The starting design is a 122-residue nanobody modelled against cytidylate kinase, with all three CDR loops resting on a surface of helices, loops and a short strand.

Target sequence: MSPPMGVIMPRITISGHPGSGTSTLVSKLSEKYQWTTINGGQVFRDEASRRGLSLSDFGKLCSKDEAVDRELDNTLKTIIQENVIDIVESRLAGWWAYRLDSKCIRLWLQVSDEERANRVSSRENITFDLAFKENYERTNRDSKRYMKMYGIDPEQPEPYTHVVDATEIGTDEVFSRVVEILEASN

Starting nanobody: QVQLVESGGGMVQPGGSLRLSCAASGFTIKFFYMSWVRRAPGKGPEWVSTISLFFGATYYADSVKGRFTISRDNAKNTLYLQMNSLKPEDTALYYCARQLNASSDPGRMFHWGQGTQVTVSS

Residues are numbered sequentially along each chain, not by an antibody scheme. In CDR1, F31 lies against target E82 and V84, F32 meets target T36 and I85, and Y33 hydrogen-bonds to target D46. CDR2 gathers S52, A57 and Y59 around that same aspartate, while its F54 rests on a target helix. In CDR3, the backbone of L100 hydrogen-bonds to that of target T37.

All structures and binding effects here are computed rather than measured.

## Round 1: Q99N

Q: Suppose Q99N were present. Would the nanobody be predicted to bind more poorly?

A: No, better, and the mutation is kept. This CDR3 residue only grazes target T36, before and after its amide side chain is shortened. Elsewhere, binder F110 gains contact with target T36, while binder Y33 and A102 lose their packing on target Q42 and I38, respectively. These shifts do not clearly explain the gain.

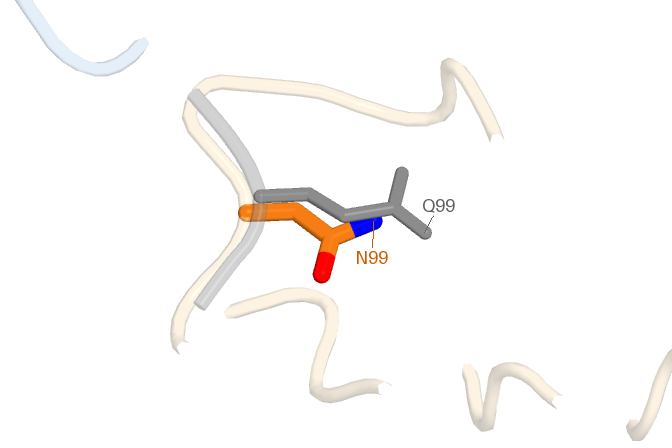
Q99N is shown with the old side chain gray and the new one orange; target residues, blue in other close-ups, are too distant to draw. Here and below, any dashes link polar atoms that lie close in one sampled model; the text goes by what most predictions agree on, which may be fewer bonds.

## Round 2: R98M

Q: Is R98M a predicted upgrade over the best design so far?

A: No, it's a large downgrade. R98, in CDR3, only brushes target M1, yet with methionine the nanobody has no reliably placed pose. So little contact cannot explain the loss; perhaps the charged arginine helps shape the binder's own loop.

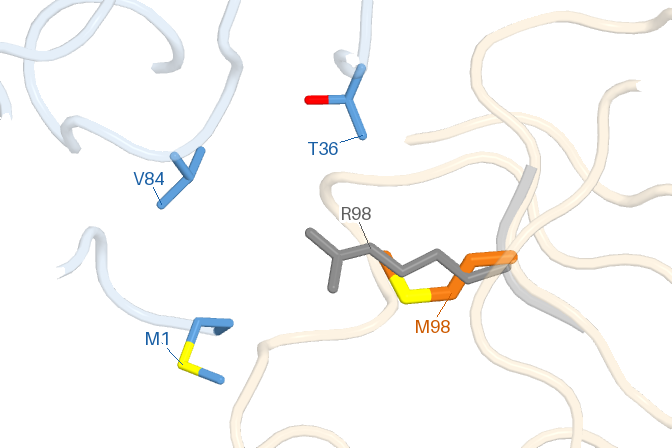
R98M is laid onto the earlier design's pose beside target M1, T36 and V84.

## Round 3: A57N

Q: Is the A57N variant expected to be a stronger binder?

A: No, a much weaker one. The methyl group of A57 in CDR2 sits against target D46, and with asparagine the pose becomes uncertain. A larger, polar side chain probably fits badly beside that aspartate.

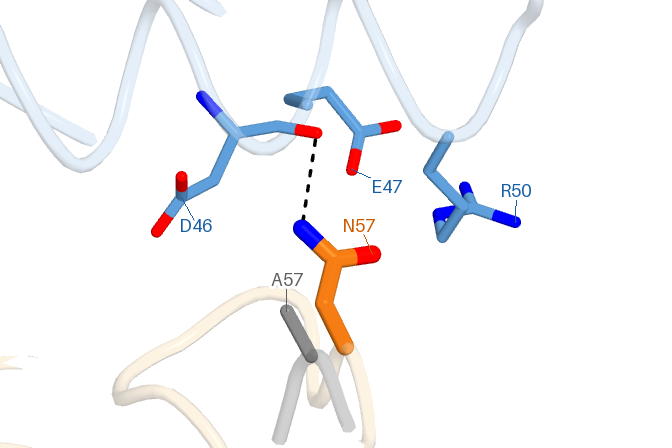
A57N is shown with target D46, E47 and R50.

## Round 4: R98N

Q: Is the R98N variant predicted to bind more strongly than the best design so far?

A: No, far more weakly. The light touch of binder R98 on target M1 again gives way to an unsettled complex. Neither hydrophobic methionine nor polar asparagine can stand in, which suggests that arginine's charge or reach matters.

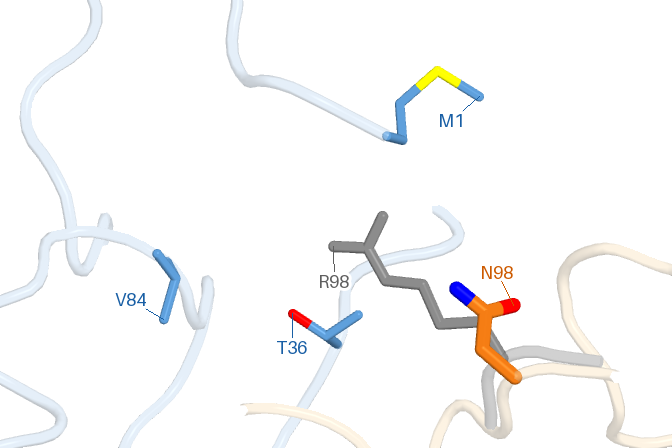
R98N is shown with target M1, T36 and V84.

## Round 5: S104T and F110W

Q: What is your best estimate: do S104T and F110W together strengthen, weaken or preserve binding?

A: They strengthen it, by this prediction, and both CDR3 mutations are carried forward. Position 104 makes no lasting target contact as serine or threonine. F110 lies against target T36, whereas the broader tryptophan ring lies against target Q34; binder L100 also loses contact with target W35. The new ring may help, but neither mutation is tested alone, so neither can take the credit.

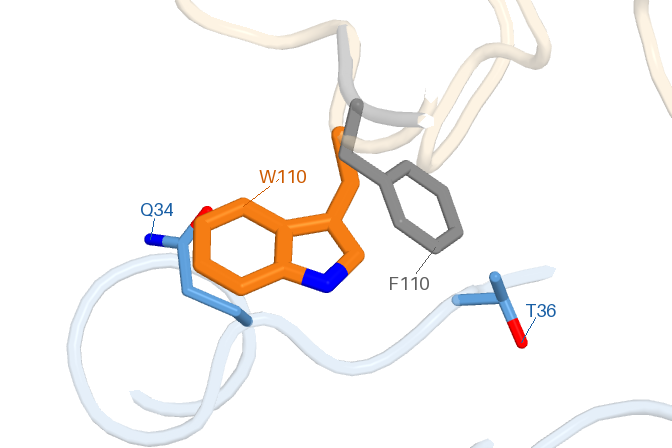
F110W is shown with target Q34 and T36.

## Round 6: F31S

Q: Suppose F31S were present. Would we expect a poorer binder?

A: Yes, a far poorer one. In CDR1, the ring of F31 covers target E82 and V84, and with serine no dependable pose emerges. A small hydroxyl side chain presumably cannot replace that broad nonpolar surface.

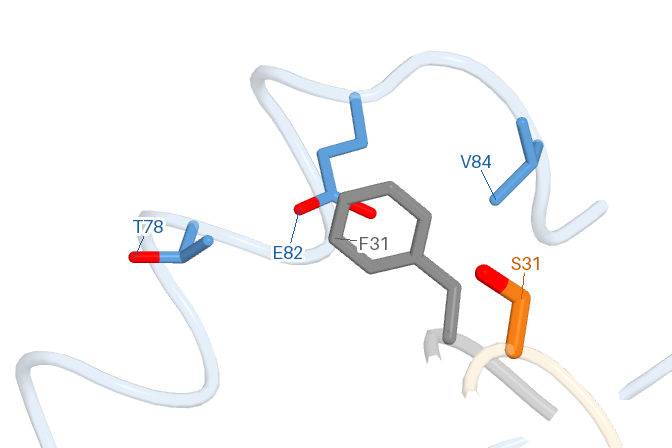
F31S is shown with target T78, E82 and V84.

## Round 7: S52Y

Q: For predicted binding, is S52Y an upgrade over the best design so far?

A: No, it's a steep downgrade. S52 in CDR2 tucks against target D46, and tyrosine leaves the nanobody's placement in doubt. With binder Y33 and Y59 already bonded to that aspartate, there is probably no room for another ring.

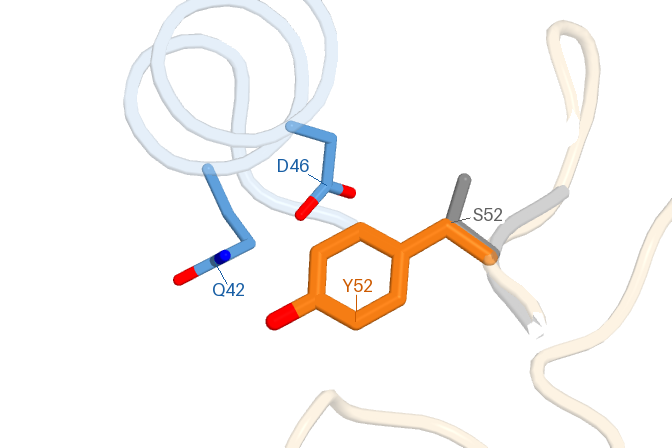
S52Y is laid onto the earlier design's pose beside target Q42 and D46.

## Round 8: F31H and L53I

Q: Is the variant with F31H and L53I a stronger binder?

A: No, it is predicted to be much weaker, and it sits differently. Binder F31 rests on target E82 and V84, whereas H31 meets target T78 and makes a backbone hydrogen bond with target T75. In CDR2, L53 contacts target I38 and I79, whereas I53 contacts target L72. A more polar ring or a differently branched chain could each upset the fit, and this round cannot separate them.

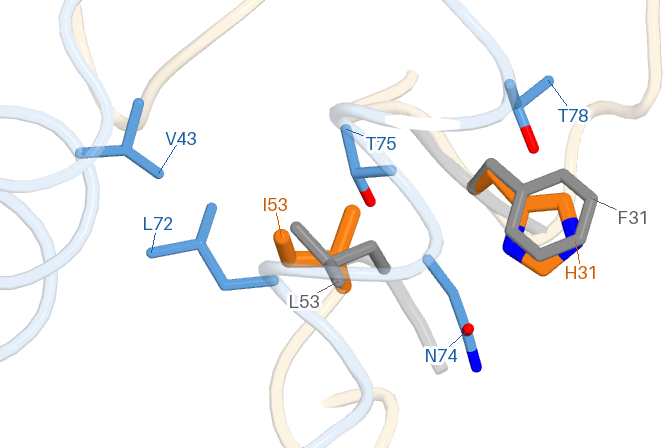
F31H and L53I are shown with the old binder laid onto the new pose, beside target V43, L72, N74, T75 and T78.

## Round 9: F54V

Q: Is the F54V variant a stronger binder than the best design so far?

A: No, it is modelled as weaker. F54 in CDR2 spans T75, T78 and I79 along a target helix. Valine keeps T75, gives up the others and picks up target V43, which binder L53 and F55 now also touch. CDR1 shifts too, with F31 trading target E82 for I79. Hydrophobic character alone seems insufficient without the ring's reach.

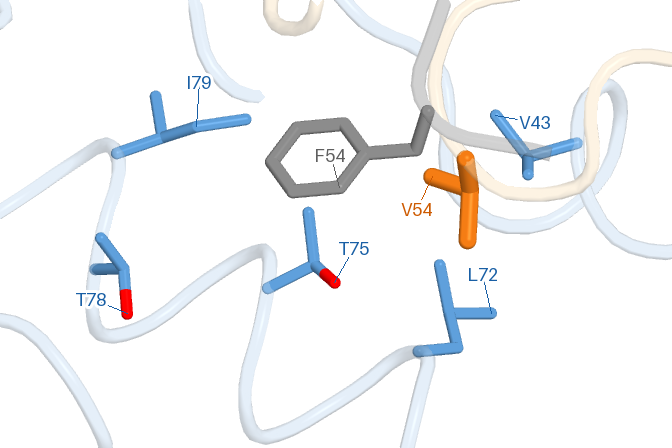
F54V is shown with target V43, L72, T75, T78 and I79.

## Round 10: R108Q

Q: Would you estimate that R108Q strengthens, weakens or preserves binding?

A: It strengthens it, as computed, and joins the best design so far. R108 in CDR3 forms a salt bridge with target E31, while glutamine has no persistent target contact. The contacts therefore do not explain the gain, although an exposed salt bridge can be worth little once the cost of displacing water is paid.

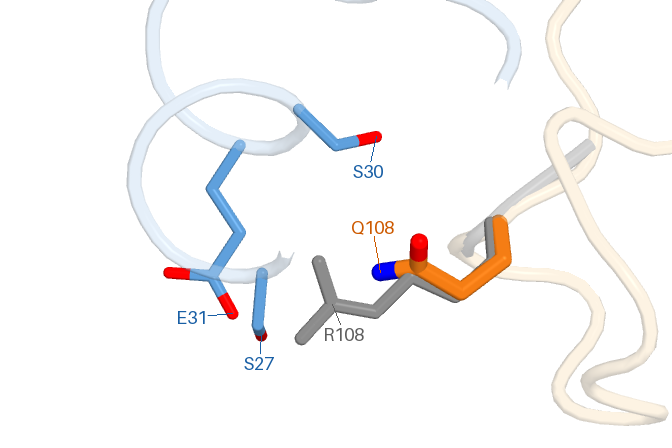
R108Q is shown with target S27, S30 and E31.

## Round 11: G56E and A57Y

Q: Suppose G56E and A57Y were both present. Would predicted binding be poorer?

A: Yes, far poorer. In CDR2, G56 skims target R50 and A57 nestles against target D46 and R50; the variant finds no convincing pose. Glutamate might in principle pair with that arginine, but the added bulk probably crowds the loop. The blame cannot be assigned to either mutation alone.

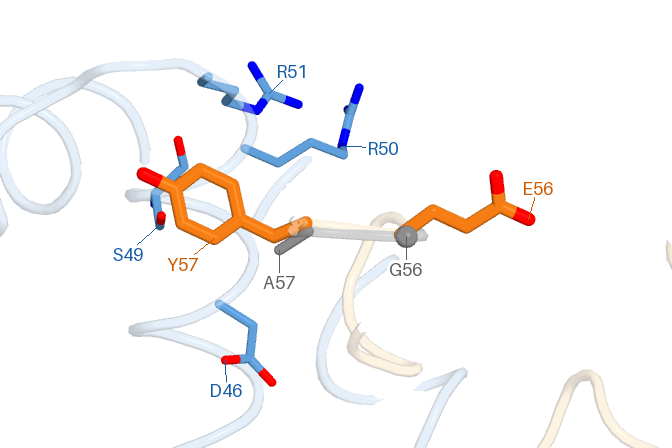
G56E and A57Y are laid onto the earlier design's pose beside target D46, S49, R50 and R51.

## Round 12: S52R

Q: Is S52R an upgrade over the best design so far?

A: No, it's a large predicted downgrade. Binder S52 fits against target D46, but with arginine the complex cannot be placed with confidence. Opposite charges look attractive here, yet size apparently dominates, as it seems to with tyrosine.

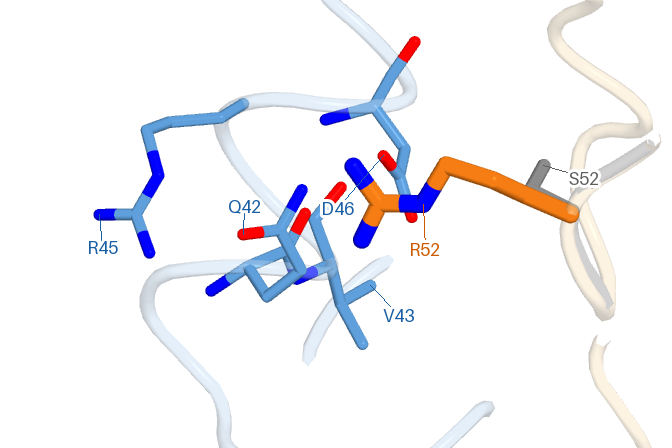
S52R is laid onto the earlier design's pose beside target Q42, V43, R45 and D46.

## Round 13: G56A

Q: Is the G56A variant predicted to be a stronger binder?

A: No, it's a weaker one. Binder G56 lightly touches target R50, and alanine holds no regular target contact. That small difference explains little. Glycine allows backbone angles that other residues resist, so even a methyl group may strain this part of CDR2.

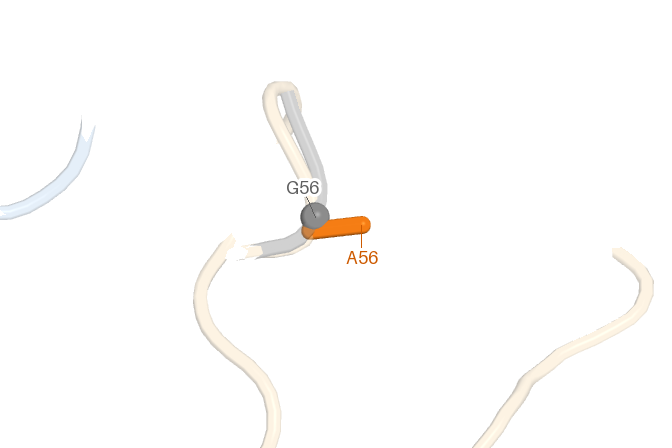
G56A is shown with no target residue near enough to draw.

## Round 14: W110R

Q: Is the W110R variant expected to bind more strongly than the best design so far?

A: Yes, more strongly, and the mutation is kept. In CDR3, tryptophan leans on target Q34, whereas arginine hydrogen-bonds to it. A long, flexible hydrogen-bond donor plausibly suits this polar loop residue better than a large ring does.

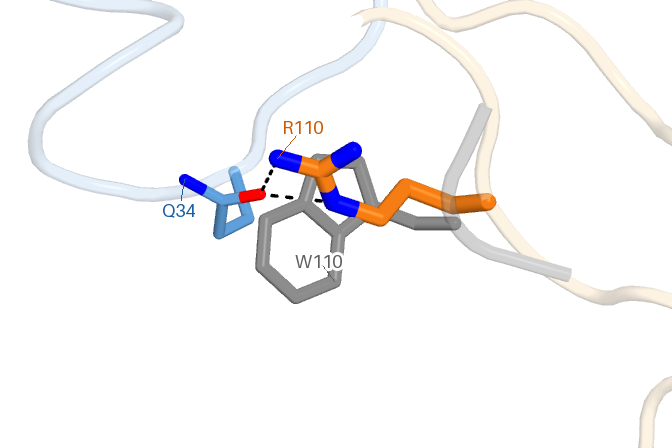
W110R is shown with target Q34.

## Round 15: F54S

Q: By your best estimate, does F54S strengthen, weaken or preserve binding?

A: It weakens it, by this prediction. Where the binder's ring covers target T75, T78 and I79, serine scarcely reaches T75. As with valine, the likely cost is lost coverage of the helix.

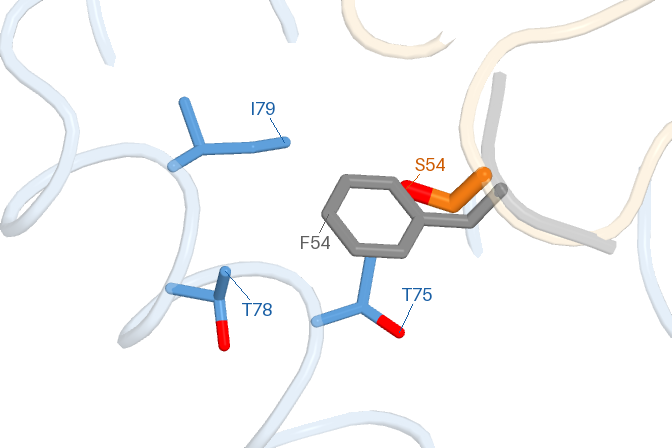
F54S is shown with target T75, T78 and I79.

## Round 16: S52N

Q: Suppose S52N were present. Would the nanobody become a poorer binder?

A: Yes, it is predicted to be far poorer. Binder S52 sits against target D46, but asparagine merely grazes target E47. Binder A57 loses its packing on D46, binder Y59 loses its hydrogen bond to it, and binder F54 slides from target T78 toward V43 and L72. Even a modest enlargement appears to disturb the whole cluster.

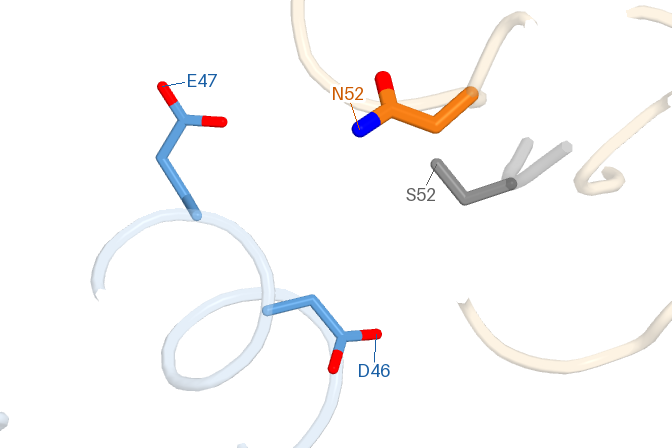
S52N is shown with target D46 and E47.

## What this target asks of a binder

The best design overall comes from round 14 and carries Q99N, S104T, R108Q and F110R, the last by way of tryptophan. All lie in CDR3. It is predicted to bind far better than the start, with a confidently modelled interface.

Final nanobody: QVQLVESGGGMVQPGGSLRLSCAASGFTIKFFYMSWVRRAPGKGPEWVSTISLFFGATYYADSVKGRFTISRDNAKNTLYLQMNSLKPEDTALYYCARNLNASTDPGQMRHWGQGTQVTVSS

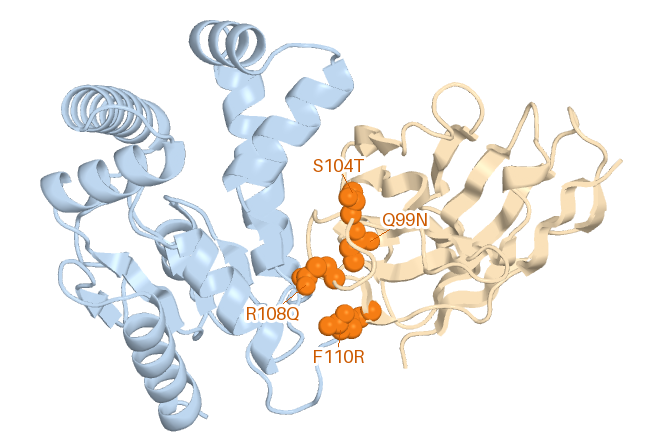
The final complex is shown with the target pale blue, the binder pale orange and the side chains that differ from the start as orange spheres.

The predictions favor a close fit around target D46, with binder Y33 and Y59 supplying hydrogen bonds and small side chains, S52 and A57, alongside. They also favor glycine at binder position 56. Phenylalanine is preferred at binder position 31, against target E82 and V84, and at 54, across target T75, T78 and I79. Binder F32, L53 and F55 add packing and L100 pairs with the target strand, though none is varied alone.

In CDR3, the predictions favor keeping R98, with asparagine at 99, neutral glutamine at 108 and arginine at 110 to hydrogen-bond with target Q34. They disfavor added bulk near target D46, even with a complementary charge, smaller replacements for the binder's rings at 31 and 54, and treating a binder residue as dispensable just because it makes little contact.